Changing a minibinder at the surface of a thioredoxin family protein

The target is a thioredoxin family protein from Neptunomonas japonica, possibly a single domain of the full protein.

Target sequence: MKSYKALFELGDNFHTYVGRGTPQERQAVAKISALLEVPQTLPQATLDALSEVTERYYLLVAGEMWCPDCQINITALNKMCELQPKIQMAVISKGRAEDEIMESLGLDKILIPVVAILDRSFQVVGRFVEKPVSVSNPEERIQQAYSEGEYLSETLCEVLEQIK

Starting binder, 80 residues: HEMTPEQAARILASALNREDLRPYREALRRAIESGDVEARRAAIRRLLEDGSFSESHIEGVLNPKHMDAVVRAAREVLSQ

Computed backbone of the complex, before any changes:
Amino acid sequence: MKSYKALFELGDNFHTYVGRGTPQERQAVAKISALLEVPQTLPQATLDALSEVTERYYLLVAGEMWCPDCQINITALNKMCELQPKIQMAVISKGRAEDEIMESLGLDKILIPVVAILDRSFQVVGRFVEKPVSVSNPEERIQQAYSEGEYLSETLCEVLEQIK
Amino acid sequence: HEMTPEQAARILASALNREDLRPYREALRRAIESGDVEARRAAIRRLLEDGSFSESHIEGVLNPKHMDAVVRAAREVLSQ
Repeated sequence: MKSYKALFELGDNFHTYVGRGTPQERQAVAKISALLEVPQTLPQATLDALSEVTERYYLLVAGEMWCPDCQINITALNKMCELQPKIQMAVISKGRAEDEIMESLGLDKILIPVVAILDRSFQVVGRFVEKPVSVSNPEERIQQAYSEGEYLSETLCEVLEQIK
Repeated sequence: HEMTPEQAARILASALNREDLRPYREALRRAIESGDVEARRAAIRRLLEDGSFSESHIEGVLNPKHMDAVVRAAREVLSQ
């Protein structure tokens, strides 16, 4: 099994990851990217919390462009890395994650996106699985709002809460 | 998230509707009508590889759990 550092070095940057998608999948990501540029999408409290990160962190992300949750949440995490360069991201395939990190993250299966949150020494300090906890409710209204990008800041907040 | 049969079906239908991939329709039609599972898998893989779909897309479409939905979608597009 490869170390987290080795896996991070093998992973795609965001541009390469998006490029593996079909035109429709890339359009879905572009829609989320556009929403992240709207000033109200990320509340000031979220931006303030992000500005307070001073240490190096890595996000090793398992994701695929066919996955709607990945289109939403990996795009949000990319915006987080753009806003706070101390946090860097690399994307590996679902299959690689099943082979290399599922057990060490304490997961019975890989429901993408899966994020290993790593400190400067590539030690796991947290994880993010699939979608924000606040949108786990199966109510159709909540799921529709989530799919339209109304919970983008929650993804950042869940990761930030696990960074010390 | 895991790929659903419906997503796999949409990926295949999307490939079959591409103008540059229309030449692959007859080979797929014949493979489906033959009832030969391996011929069908090979035709689908060829189509998606030549369409530059990622291995993850290909593996998802070829997943046996998705195949009924994928074949149904293929038949629908091919009947147009």

The site centres on the target's stretch from E64 to D69, which includes the large aromatic side chain of W66. Around it lie R20 to E25, the loop bearing K109, L111 and I112, and E130. All structures and outcomes described here are computed predictions about the interface, and none is measured. Each variant is made from, and compared with, the working design, meaning the best one so far.

We begin with Q7E and S56N. The binder's Q7, in helix 1, hydrogen-bonds to the backbone of target W66, while S56, in helix 4, lies against target E64 and hydrogen-bonds to both E64 and W66. The variant comes out far behind in the prediction, with no reliable placement on the target. Glutamate lacks glutamine's hydrogen-bond donor and asparagine is bulkier than serine, so either could be responsible.

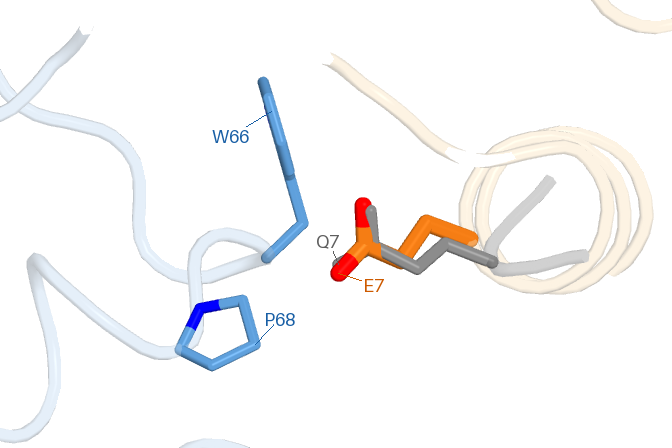
Q7E near target W66 and P68, with the old side chain gray, the new one orange and target residues blue. Only one of the repeated predictions is pictured each time, with dashes for its possible hydrogen bonds; the text counts only contacts that most of the models share.

Next come H1S and V37E. H1, at the binder's N-terminus, rests against target W66, C67 and P68, hydrogen-bonds to D69, and uses its backbone to bond with E130 and the backbone of I112. V37, in helix 3, has no consistent target contact. The modelled interaction gets much weaker, and the binder's position becomes uncertain. Losing the histidine ring may matter, but so may a new charge within the binder's own fold.

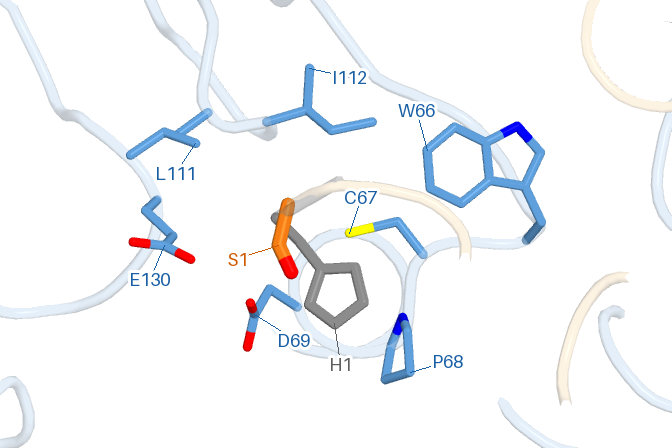
H1S beside target W66 to D69, I112 and E130.

E2S shortens a binder loop residue that leans on target L111. This change alone is predicted to impair binding severely, leaving no dependable pose. The carbon stem of glutamate can cover a leucine, and serine probably cannot reach as far.

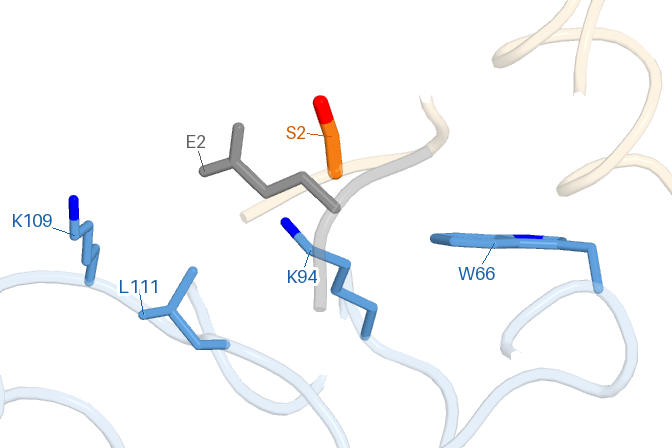
E2S, overlaid on the earlier pose, near target K109 and L111.

H1V and S56Y replace the binder's histidine beside target W66 to D69 and its serine bonded to E64 and W66. The result is expected to be a far weaker binder, and it does not dock convincingly. Both changes alter shape at the interface, and their effects cannot be separated here.

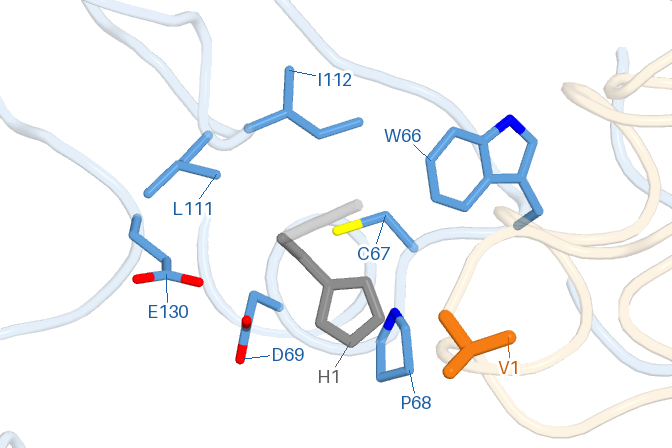
H1V, overlaid on the earlier pose, beside target W66 to D69 and I112.

M3V changes the binder's loop methionine, which lies against target W66. Predicted binding is much weaker, with no settled pose. Both residues are hydrophobic, which suggests that shape matters: long, flexible methionine can follow an indole ring in a way that short, branched valine may not.

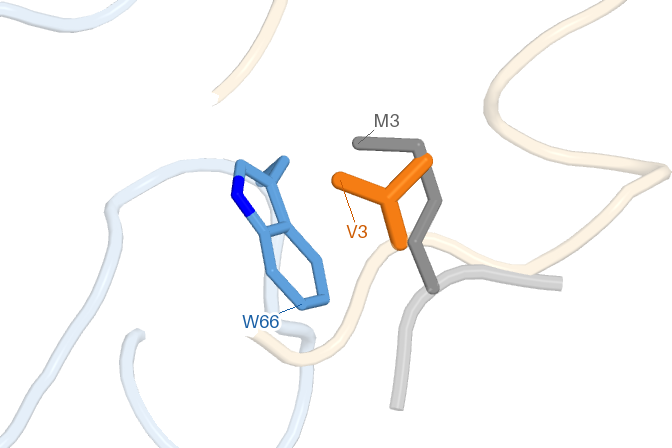
M3V, overlaid on the earlier pose, next to target W66.

H1L tests the binder's first residue alone, replacing the ring that touches target W66, C67 and P68. It falls far behind in the prediction and cannot be placed with confidence. Leucine has no polar side-chain group to offer D69, and its branched end may fit poorly where a flat ring sat.

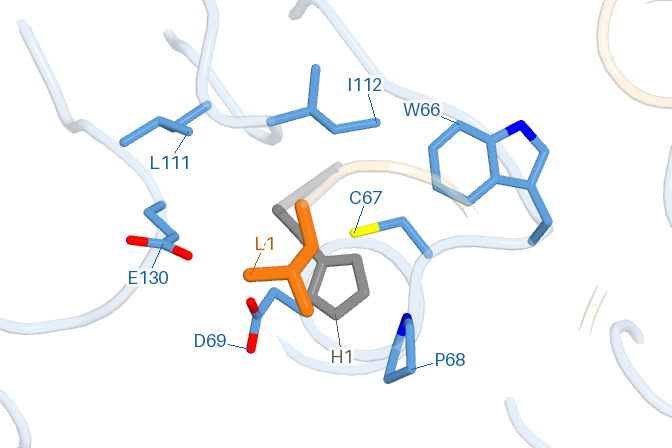
H1L among target W66 to D69, I112 and E130.

E2L and F53T alter two binder loops, where E2 touches target L111 and F53 rests on T22. Together they are predicted to impair binding greatly, and no clear arrangement emerges. Leucine might seem a natural partner for L111, but the variant gives up both a negative charge and an aromatic ring, and either loss could count.

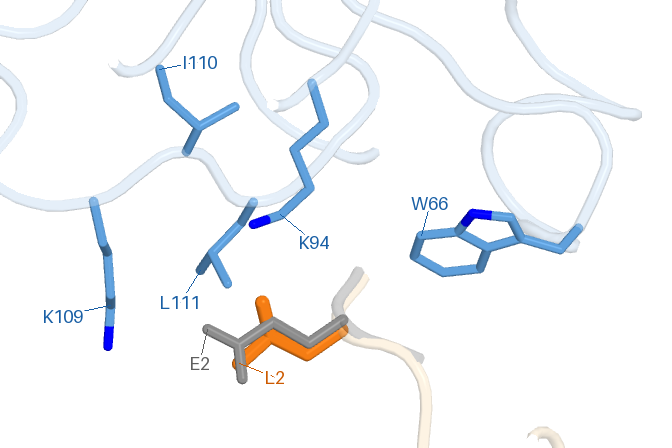
E2L near target K94, K109 and L111.

E2K and S56E again change the binder's contacts with target L111 and with E64 and W66. The modelled interaction weakens sharply and the pose is unresolved. Repulsion is plausible at both places, since the new lysine would be near target K109 and the new glutamate near E64.

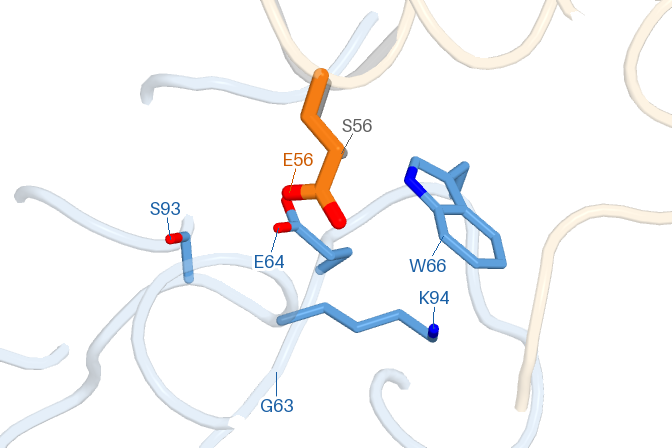
S56E, overlaid on the earlier pose, near target E64, W66 and K94.

S14I accompanies S56N in the next variant. The binder's S14, in helix 1, only grazes target Q24, whereas S56 bonds to E64 and W66. This pair is predicted to bind far more weakly. The binder adopts a different pose, with I14 against target A30, S33 and A34 and N56 making no lasting contact. A new hydrophobic contact need not be a gain when the original arrangement is lost.

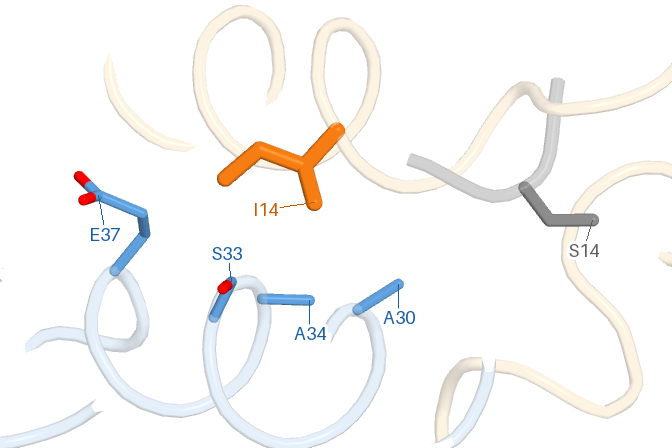
S14I near target A30, S33 and A34, with the old binder overlaid on the new pose.

Q7R and S56N replace the binder's two hydrogen-bonding partners of target W66. The variant lands far behind in the prediction, without a trustworthy pose. Every variant containing S56N has now fared badly, which casts suspicion on it, although none isolates it.

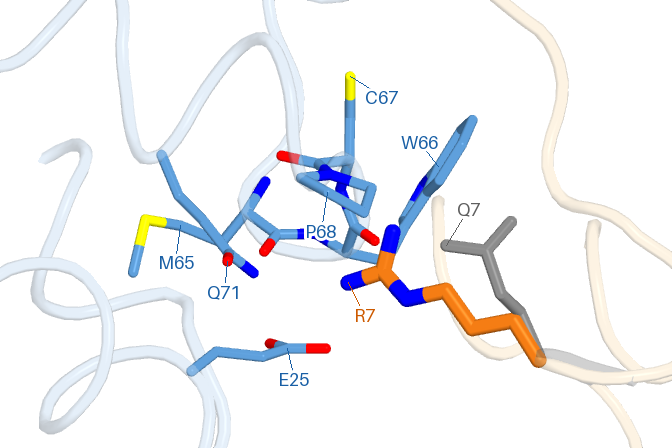
Q7R, overlaid on the earlier pose, near target E25, W66 and P68.

S56Y now appears alone, replacing the binder's serine against target E64 and W66. It is expected to be a much weaker binder, and its placement is uncertain. Tyrosine retains a hydroxyl but carries it on a large ring, so limited room is a likely explanation.

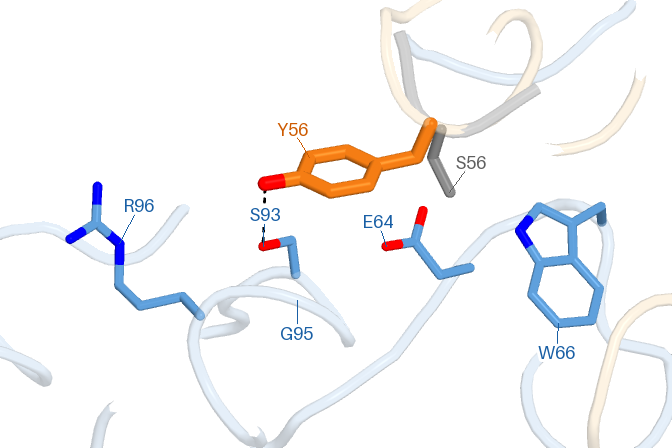
S56Y near target E64, W66 and R96.

Q7Y and I11Y put aromatic rings on the binder's helix 1, where Q7 bonds to the backbone of target W66 and I11 just brushes that residue. The modelled interaction becomes far weaker, with no credible pose. Aromatic rings can stack on tryptophan, but together these may crowd it.

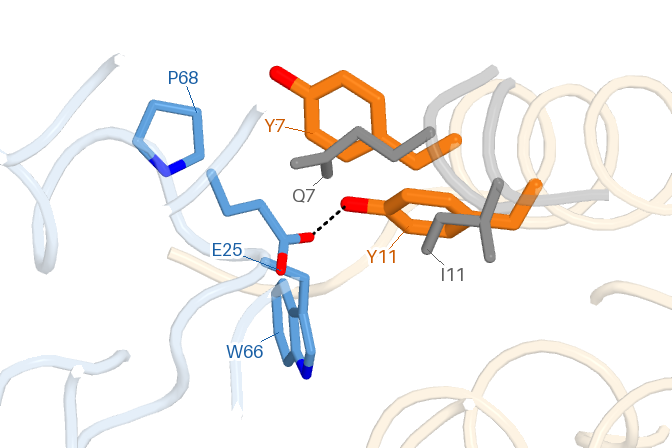
Q7Y and I11Y around target E25, W66 and P68.

F53E exchanges the binder's ring on target T22 for a carboxylate. On its own it is predicted to impair binding heavily, and the binder finds no definite position. Phenylalanine probably supplies a nonpolar cover for the threonine that a charged side chain cannot.

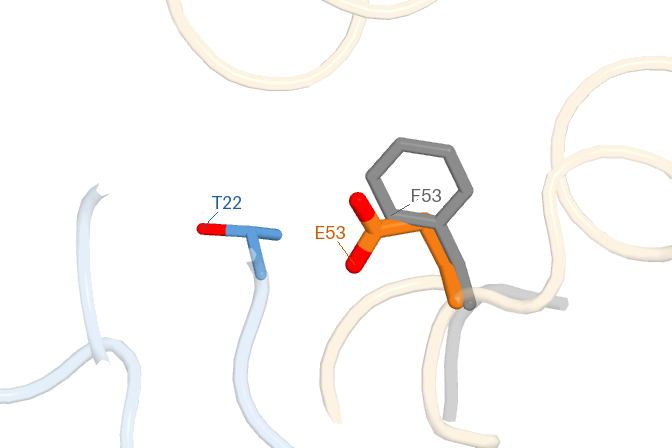
F53E, overlaid on the earlier pose, beside target T22.

H1S and Q7D shorten the binder's histidine at target W66 to D69 and its glutamine bonded to the W66 backbone. The variant comes out behind in the prediction, though by less than the earlier ones. S1 keeps the hydrogen bonds to D69, I112 and E130 but loses the ring's packing, and D7 only skims W66. Either loss may explain the decline, yet a small first residue can evidently hold the terminal bonds. The starting binder remains the working design.

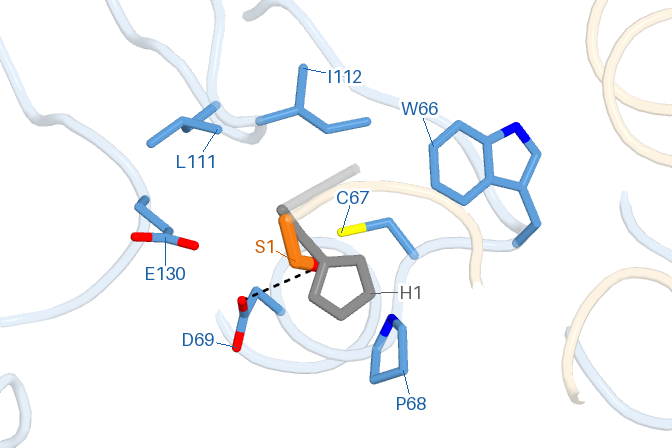
H1S beside target D69, I112 and E130.

S56G removes the binder's side chain that touches target E64 and hydrogen-bonds to E64 and W66. It is predicted to bind far more tightly, and it becomes the working design. G56 makes only faint contact with those two residues, so the contacts do not explain the gain. One inference, consistent with the asparagine, glutamate and tyrosine variants, is that this spot is cramped and space is worth more than serine's hydrogen bonds.

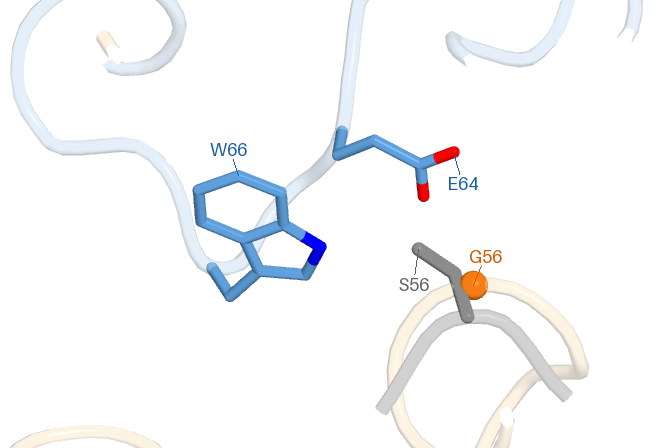
S56G next to target E64 and W66.

H1V is now made with G56 in place. Here the binder's H1 still rests on target W66, C67 and P68 and makes its backbone bonds to I112 and E130, though not the bond to D69. The modelled interaction gets much weaker and loses its defined pose. Valine branches right beside the backbone, which may obstruct those terminal bonds.

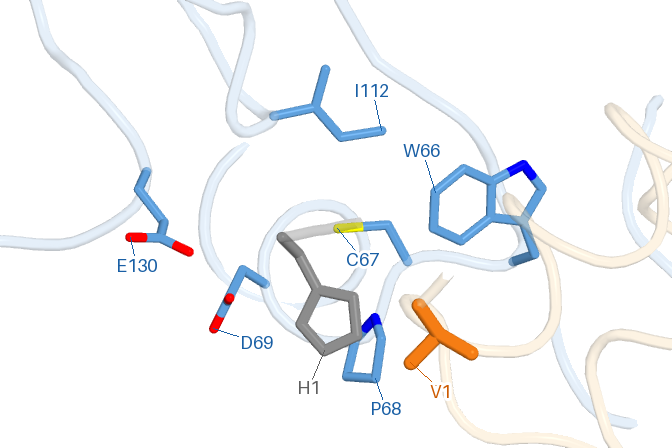
H1V, overlaid on the earlier pose, near target W66 to D69, I112 and E130.

H1A and Q7I replace that same binder histidine and the glutamine bonded to the backbone of target W66. The pair is predicted to improve binding, and both changes join G56 in the working design. A1 bonds through its backbone to D69, E130 and the I112 backbone, I7 lies against W66, and binder S14 gains a hydrogen bond to target Q24. Alanine may let the terminus seat well while isoleucine gives the indole a nonpolar neighbour, but neither change can be credited separately.

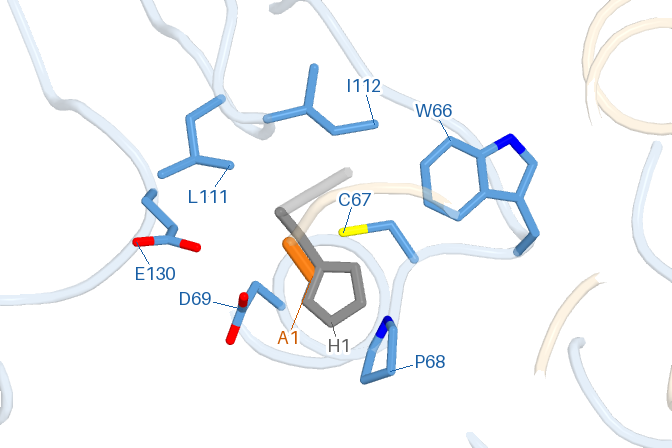
H1A beside target D69, I112 and E130.

I7E and S54L change the binder's isoleucine on target W66 and a loop serine that touches R20. This variant is expected to be a far weaker binder, with no reliable pose, so neither change is kept. A carboxylate is probably a poor substitute for isoleucine against the indole, though leucine's bulk at R20 could also contribute.

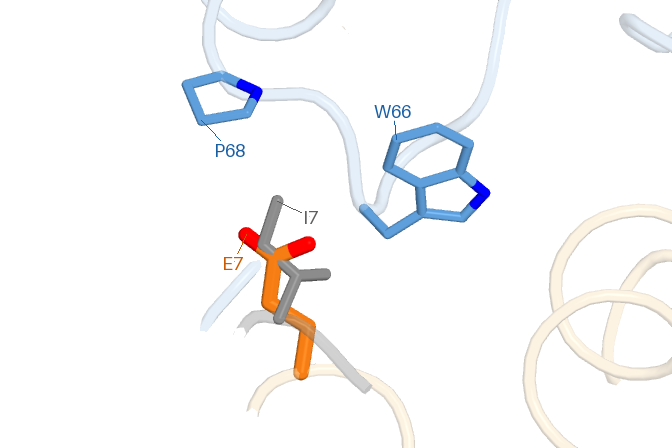
I7E near target W66 and P68.

The best design overall carries H1A, Q7I and S56G. It comes out far ahead of the start in the prediction, and its interface is modelled with confidence.

Final binder: AEMTPEIAARILASALNREDLRPYREALRRAIESGDVEARRAAIRRLLEDGSFSEGHIEGVLNPKHMDAVVRAAREVLSQ

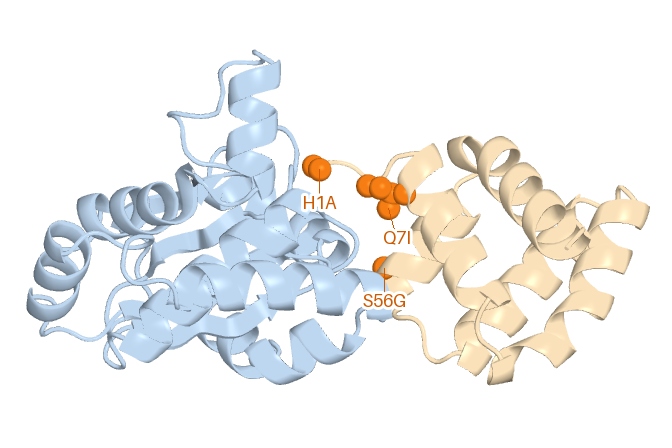
The final complex, with the target pale blue, the binder pale orange and side chains that differ from the start as orange spheres.

The predictions favor a binder that surrounds target W66 with well-fitted side chains: methionine at position 3, isoleucine at 7 and H57, which also lies against and hydrogen-bonds to target E25. They favor an N-terminus whose backbone can reach target D69, I112 and E130, with alanine at position 1 in the best combination. Position 2 suits glutamate, which covers target L111 and forms a salt bridge with K109 in the final model. At the edge of the site, binder F53 covers T22, S54 touches R20, and S14 bonds to Q24. The clearest single preference is for glycine at position 56, facing target E64 and W66.

The predictions argue against valine or leucine at binder position 1, serine at 2, valine at 3, glutamate at 53 and bulk at 56. Charged or aromatic residues at 7 also look unfavorable, although these appear only alongside other changes.